# Editing a minibinder against Imm6

The starting design is a helical minibinder of 67 residues that lays its first two helices against the immunity protein Imm6 from Pasteurella skyensis.

Target sequence: MQKSDFLTLTDIEKCKAVLKVCEQVIPLLKDNQNIYTAVNPATTKAKQFVLQQDIQASAISVFLDNIDEDNDLGMLVYQVKNDKEEQALDIIIYIIGFIANIAHKMENTISLMPAPVIEATDEVVFEIFALYEKLQVQ

Starting binder: RRRRELYARAKRARHQYEDTASPEVVARLKALDRYAWRMLQGPDRDRYSDEDVERAMRALEAIVRSQ

Backbone model:
């Protein structure tokens, strides 16, 4: 998908597009059980929002702003075993942040967004996808 | 590492003081939280130096001491 095509999508269409990328990348973490089990609850909540829009944005953003460091995806970055896992986790973190960003905007709670969610803008997320596009060829 | 530690401490301080500190202090904590995140996981994270991390750590410690 070209950048101009992505940027013209509605917010929910953008969420569906990035969620498909997320689902393609998660299997790359299967040999890192700690990270794999940590990302699944976050992606489950993000998918629930994308399909039903019936959960609070904080139910998603908490995975990127949790005082319990074992439940904060950003704190897991030092557990990656190789570049592939690092890139996969990086992609997933930004996708979760992007979906949470949209959820916060839709419920008008922008002031409550934590840093990883604030930083997951349309342009940054697209740049992350372009950087890691090669993961899908492997 | 130091970037993970900075981010963890910045996040912890924001959670601890966000509801009680002055608006100016809260804004500084939020700015440090964003800066720490950019150095840890931002797309330009390799442009930041170890000195940037230690400077941010000292700034955070100074805010915390003032509370």

The binder's first helix runs past target M75 and Y78 and along an acidic loop carrying D65, E69 and D72. Its second helix sets W37 against target I93, A115 and P116, with arginines reaching target E119. Every structure here is modelled, and every verdict on binding is a prediction rather than a measurement.

## Round 1: Q41K

Binder Q41, in the second helix, hydrogen-bonds to target D90 and, through its backbone, to target Y94. What would you expect from lysine here?

Expect stronger binding, probably. K41 keeps the backbone bond, touches target V77 and forms a salt bridge with D90, so charge pairing likely explains the gain. This variant becomes the parent sequence, the one that further edits build on.

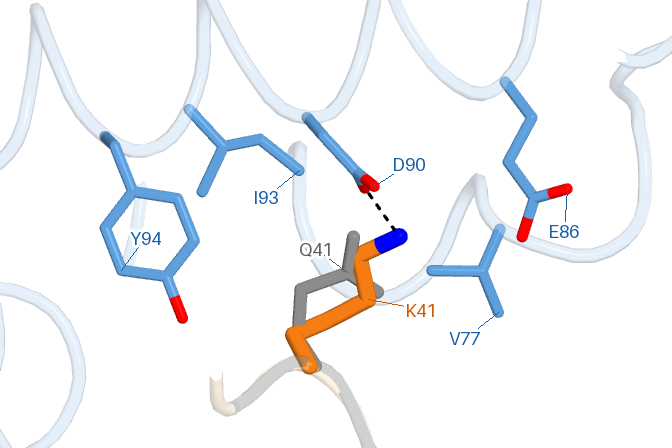
Q41K near target V77, D90 and Y94, with the old side chain gray, the new one orange and target residues blue. In every panel, a dashed line is a polar contact in that particular model; the text counts only contacts that most of the models share.

## Round 2: Y7L/D33N/R34E

Binder Y7 rests on target M75, D33 grazes target A115, and R34 lies across target A115 and I118 while pairing with E119. Do these three edits strengthen the hold?

No, predicted binding gets far weaker, and the parent sequence stays. No reliable placement emerges. Putting an acid beside target E119 is a plausible cause, though the other edits may contribute.

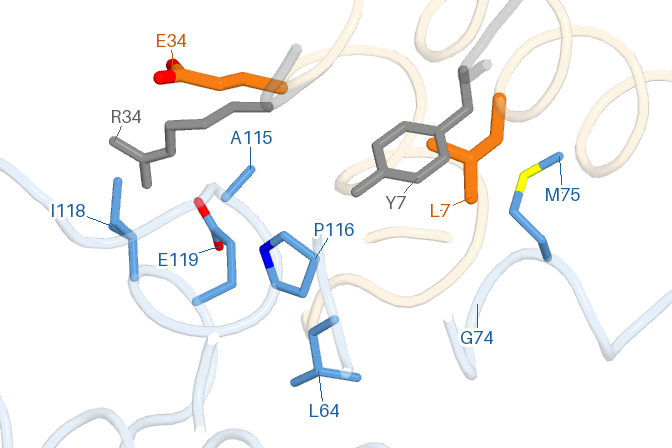
R34E and Y7L, with target M75, I118 and E119.

## Round 3: R4L/D33E

Binder R4, in the first helix, pairs with target E69 and contacts M75 and Y78, while binder D33 only brushes target A115. Is this pair of edits positive, negative or null for affinity?

Positive, by prediction, and both join the parent sequence. L4 nestles against target M75, V77 and Y78, a patch that plausibly suits a nonpolar side chain. E33 touches target A115 but approaches the like-charged D65. Their contributions cannot be separated.

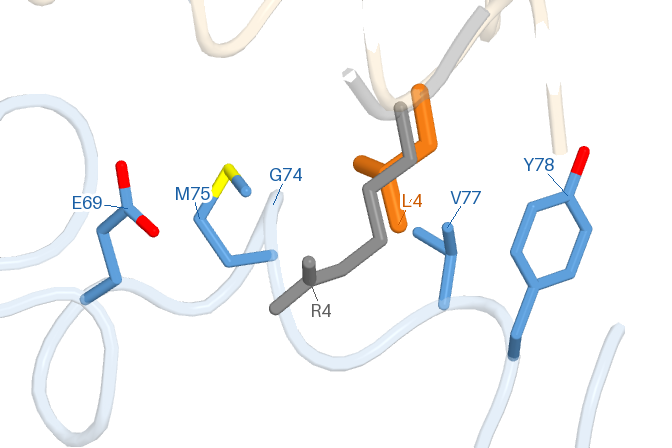
R4L among target E69, M75, V77 and Y78.

## Round 4: A8L/K11Y

Binder A8 sits on target M75, while K11 bonds to the backbone of target N66 and pairs with D72. Would you keep a variant that enlarges both, or drop it?

Drop it; modelled binding suffers badly. L8 reaches target Y78, and Y11 hydrogen-bonds to target N66 and D72, but binder L4 and Y7 lose target M75. Both new side chains touch that methionine and may crowd their neighbours away.

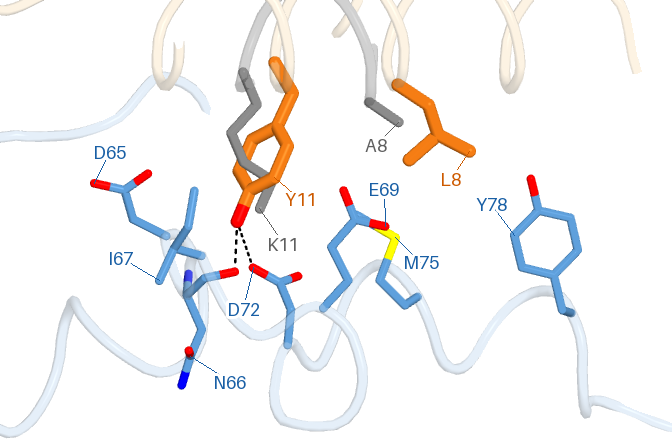
K11Y and A8L, with target N66, D72, M75 and Y78.

## Round 5: R34K/W37M/R38K

Binder R34 and R38 both form salt bridges with target E119, and W37 covers target G74, I93, A115 and P116. What would you expect from two lysines and a methionine?

Expect much weaker binding, so the parent sequence stands. The model cannot settle on a complex. Since charge is preserved, the loss suggests that side-chain shape matters somewhere in this trio.

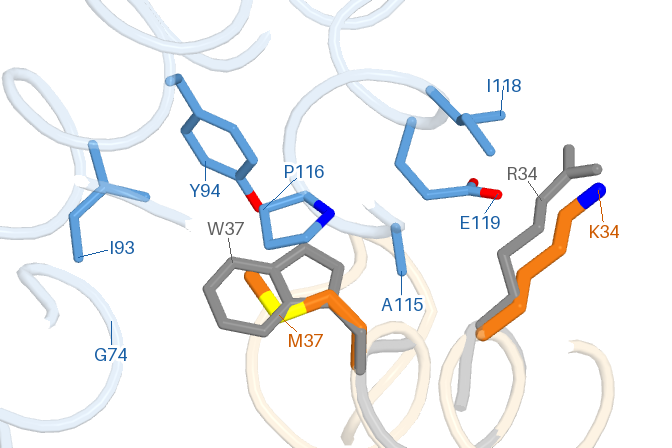
W37M and R34K, with target I93, P116 and E119.

## Round 6: E5D/K11F

Binder E5 has no lasting target contact, and K11 still holds target N66 and D72. Does shortening the acid and replacing the lysine with phenylalanine strengthen binding?

Yes, predicted binding improves, and both edits carry forward. D5 hydrogen-bonds to target Y78, while F11 lies against target D65, N66, D72 and M75. Binder A8 also gains Y78. Together, these contacts seem to outweigh the lost salt bridge.

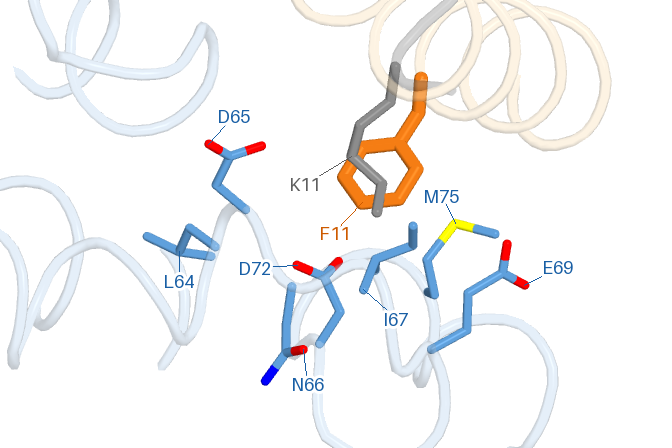
K11F beside target D65, N66, D72 and M75.

## Round 7: L40F/K41M

Binder L40 makes no consistent contact, whereas K41 now pairs with both target E86 and D90. How would you rate these edits for affinity?

Negative, the model says, and neither is adopted. F40 and M41 both touch target V77, but the binder shifts and its D5 loses target Y78. Giving up the lysine's salt bridges is the likely cost.

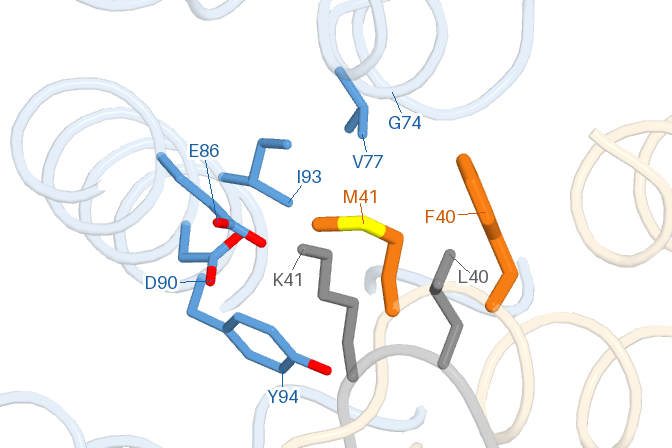
K41M and L40F, with target V77, E86 and D90.

## Round 8: Y7K/R34H

Binder Y7 leans on target M75, and R34 touches target I118 and pairs with E119. Is this variant one to keep or drop?

Drop it; computed binding falls sharply. K7 finds a salt bridge with target D72 but leaves M75, and H34 offers target E119 a hydrogen bond in place of a salt bridge. Either trade could be responsible.

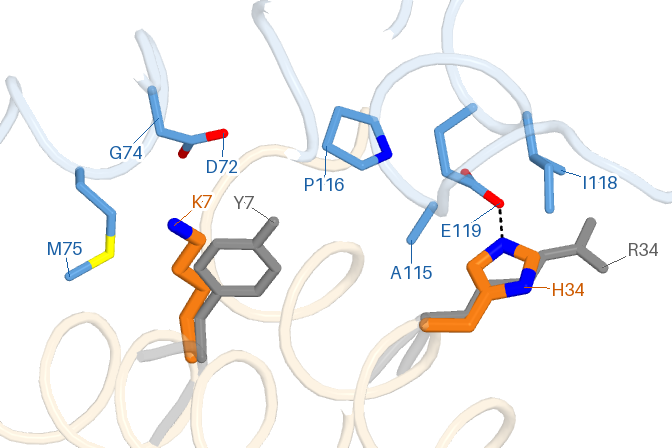
R34H and Y7K, with target D72, M75 and E119.

## Round 9: Y7A

Now binder Y7 changes alone, losing the ring that meets target M75. What should we expect?

Expect far weaker binding; the parent sequence retains tyrosine. A7 makes no lasting contact, and binder F11, W37 and K41 each lose a partner. The tyrosine appears to help seat the wider interface.

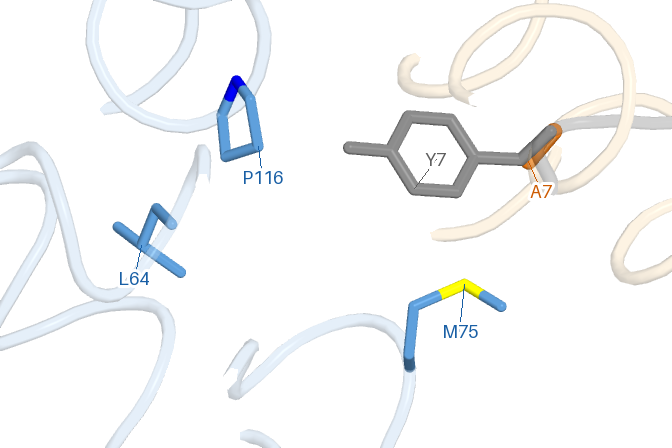
Y7A with target L64, M75 and P116.

## Round 10: R9E/R38K

Binder R9, in the first helix, has no regular target partner, while R38 pairs with target E119. Do these edits tighten the hold?

No, predicted binding stays roughly where it was, and the parent sequence is unchanged. E9 remains unengaged, and K38 touches E119 without the salt bridge, which suggests that this bridge is dispensable.

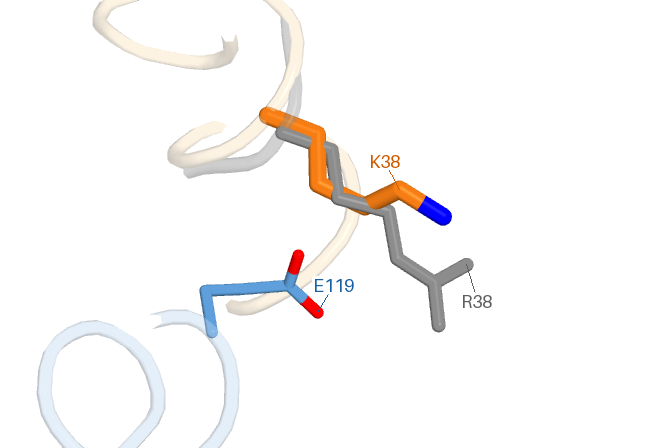
R38K beside target E119.

## Round 11: R38Q/K41L

Binder R38 pairs with target E119, and K41 with target E86 and D90. Is neutralizing both positive, negative or null?

Strongly negative for predicted affinity, so the variant is set aside. Q38 hydrogen-bonds to E119, and L41 touches target I93. Given the previous round, losing the charge at binder position 41 is the likelier cause.

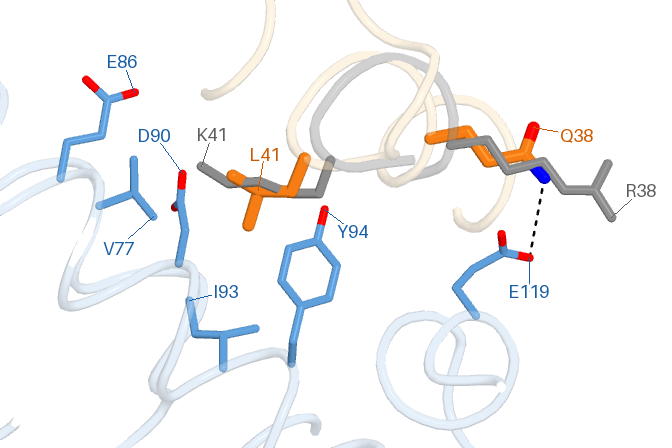
K41L and R38Q, with target E86, D90, I93 and E119.

## Round 12: E61R

Binder E61 sits in the third helix without engaging the target. Would you keep a charge reversal there?

Drop it; modelled binding is much worse. R61 does not engage the target either, yet binder D5 and A8 lose their contacts. Nothing local explains this, although an indirect effect on the fold is possible.

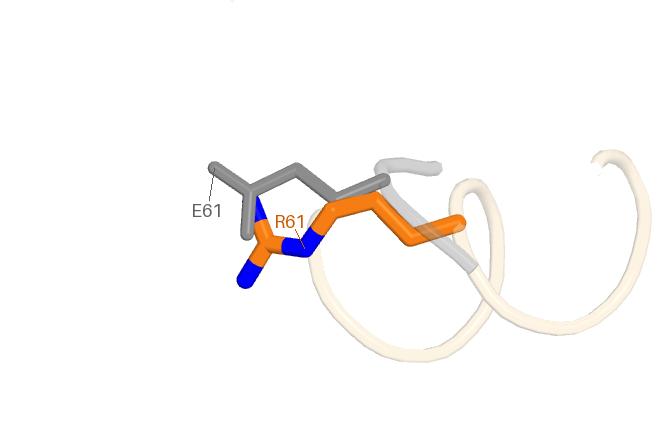
E61R, with no target residue near enough to draw.

## Round 13: R1W/K41W

Binder R1, at the chain's tip, touches target Y78, and K41 bridges target E86 and D90. What would two tryptophans do?

Expect a large loss of binding, and no change to the parent sequence. No dependable complex is found. A bulky neutral ring probably suits the two acids poorly, though the edits are not tested separately.

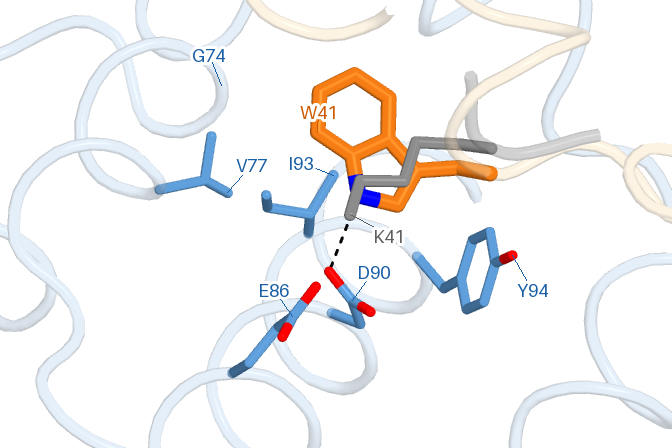
K41W among target E86, D90 and Y94.

## Round 14: R1S/R38K/L40F

Binder R1 rests on target Y78, R38 pairs with target E119, and L40 lacks a stable partner. Does this combination strengthen binding?

Yes, in the prediction, and all three enter the parent sequence. S1 lets go of the target, K38 touches E119 without a salt bridge, and F40 meets target V77. That nonpolar contact is a plausible source of the gain. If so, K41M masks it in round 7, but L40F is never tested alone.

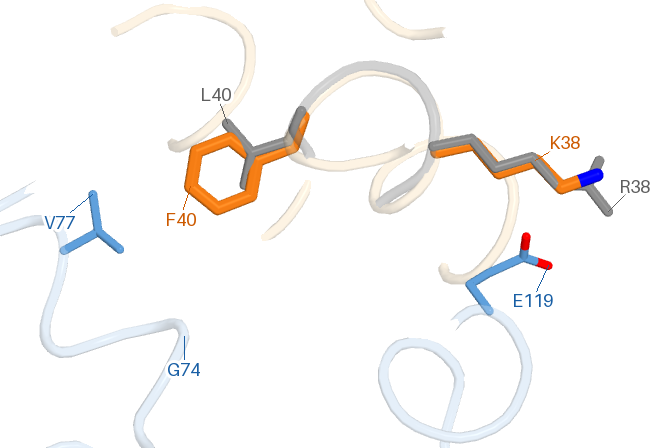
R38K and L40F, with target G74, V77 and E119.

## Round 15: L4Y/R34F/W37R

Binder L4 touches target V77 and Y78, R34 pairs with target E119, and W37 covers target I93, A115 and P116. How do you rate these edits?

Strongly negative for computed affinity, and none is kept. The binder finds no convincing position. Placing a charge on a nonpolar patch while removing a salt bridge could account for that.

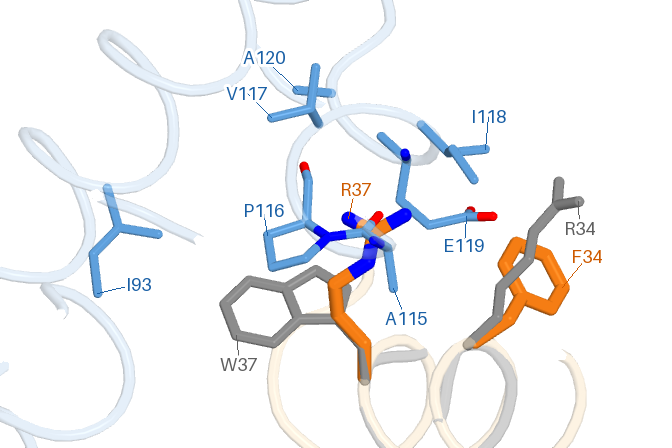
W37R and R34F overlaid on the parent sequence's pose, with target I93, P116 and E119.

## Round 16: L4A/F11Y/P43L

Binder L4 contacts target V77 and Y78, F11 spans the target's acidic loop and M75, and loop residue P43 touches target E123. Keep or drop?

Drop it; predicted binding suffers. A4 loses V77, while Y11 bonds to the backbone of target D65 but leaves D72 and M75. L43 gains target Y94, V124 and E127, apparently too little to offset the changes along the binder's first helix.

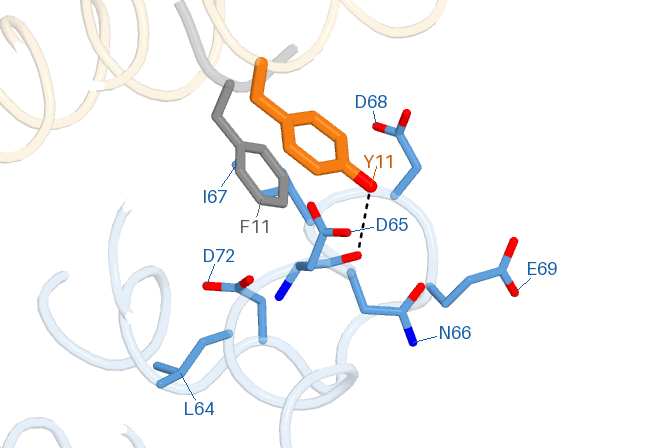
F11Y beside target D65, N66, I67 and D72.

## Round 17: D5V

Binder D5 hydrogen-bonds to target Y78. What would you expect from valine?

Expect far weaker binding, so aspartate stays. The model gives no trustworthy arrangement. The missing bond cannot be the whole explanation, since earlier designs dock with an unengaged E5. Valine's poor fit in helices, or the lost negative charge, may contribute.

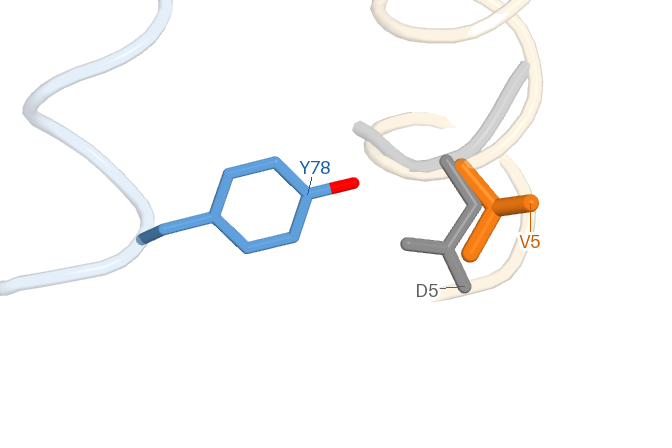
D5V overlaid on the parent sequence's pose, with target Y78.

## Round 18: Y7F/K41R

Binder Y7 lies on target M75, and K41 pairs with target E86 and D90. Do two conservative edits improve the hold?

No, modelled binding weakens, and the parent sequence stands. F7 still meets M75 and R41 retains both salt bridges, so the contacts do not explain the decline.

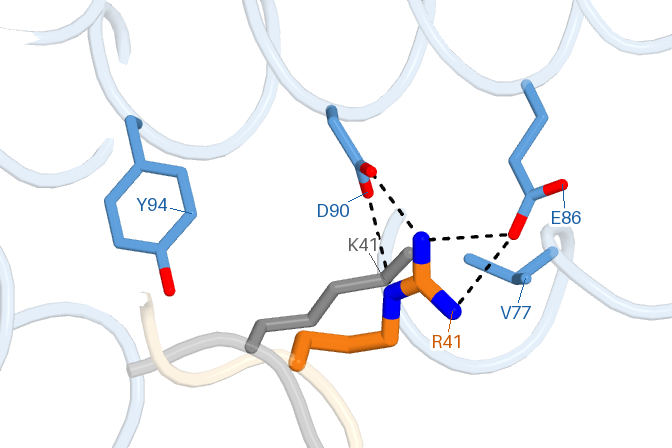
K41R with target V77, E86, D90 and Y94.

## Round 19: F11W/R12F/K41E

Binder F11 lies along the target's acidic loop, R12 pairs with target E69, and K41 with target E86 and D90. Positive, negative or null?

Strongly negative for predicted affinity, and the variant is discarded. No credible complex forms in the model. E41 would probably repel the target's acids, and F12 cannot replace a salt bridge.

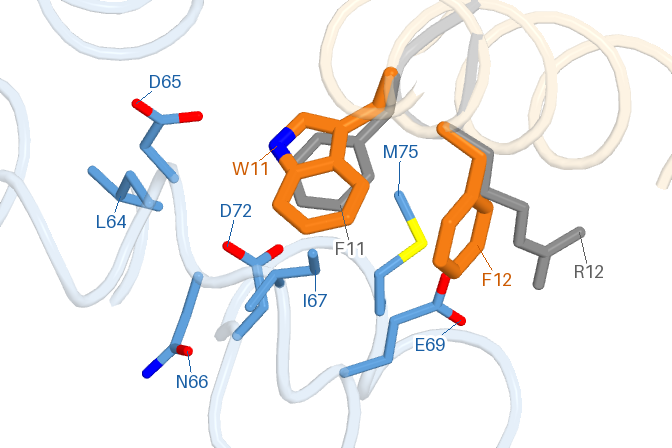
F11W and R12F overlaid on the parent sequence's pose, with target D65, E69 and D72.

## What the target asks of a binder

The best design comes from round 14. It carries R1S/R4L/E5D/K11F/D33E/R38K/L40F/Q41K and is predicted to bind far better than the start.

Final binder: SRRLDLYARAFRARHQYEDTASPEVVARLKALERYAWKMFKGPDRDRYSDEDVERAMRALEAIVRSQ

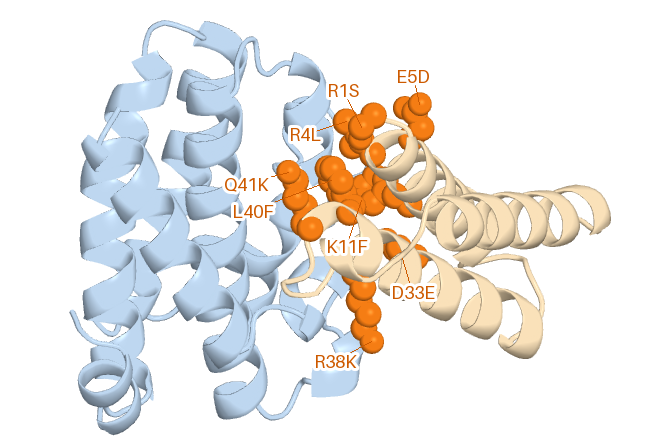
The final complex, with the target pale blue, the binder pale orange and side chains that differ from the start as orange spheres.

The predictions favor nonpolar coverage of target M75, V77 and Y78, supplied by binder L4, Y7, a small A8, F11 and F40, with D5 adding a hydrogen bond. Binder W37 covers the patch around target I93 and P116, and both variants that replace it, among other edits, fare badly.

Around these patches, the predictions favor positive charges facing the target's acids: binder K41 at E86 and D90, R34 at E119, R12 at E69 and R14 at D65. Binder position 38 tolerates lysine, and position 1 need not touch the target.

Single edits give the clearest support to binder K41, Y7 and D5, along with E61 outside the interface. The predictions discourage trimming Y7, placing valine at position 5 or reversing the charge at 61. With less certainty, because the edits come in groups, they also discourage neutral or acidic residues at 34 and 41, extra bulk at 8, and tyrosine or tryptophan at 11.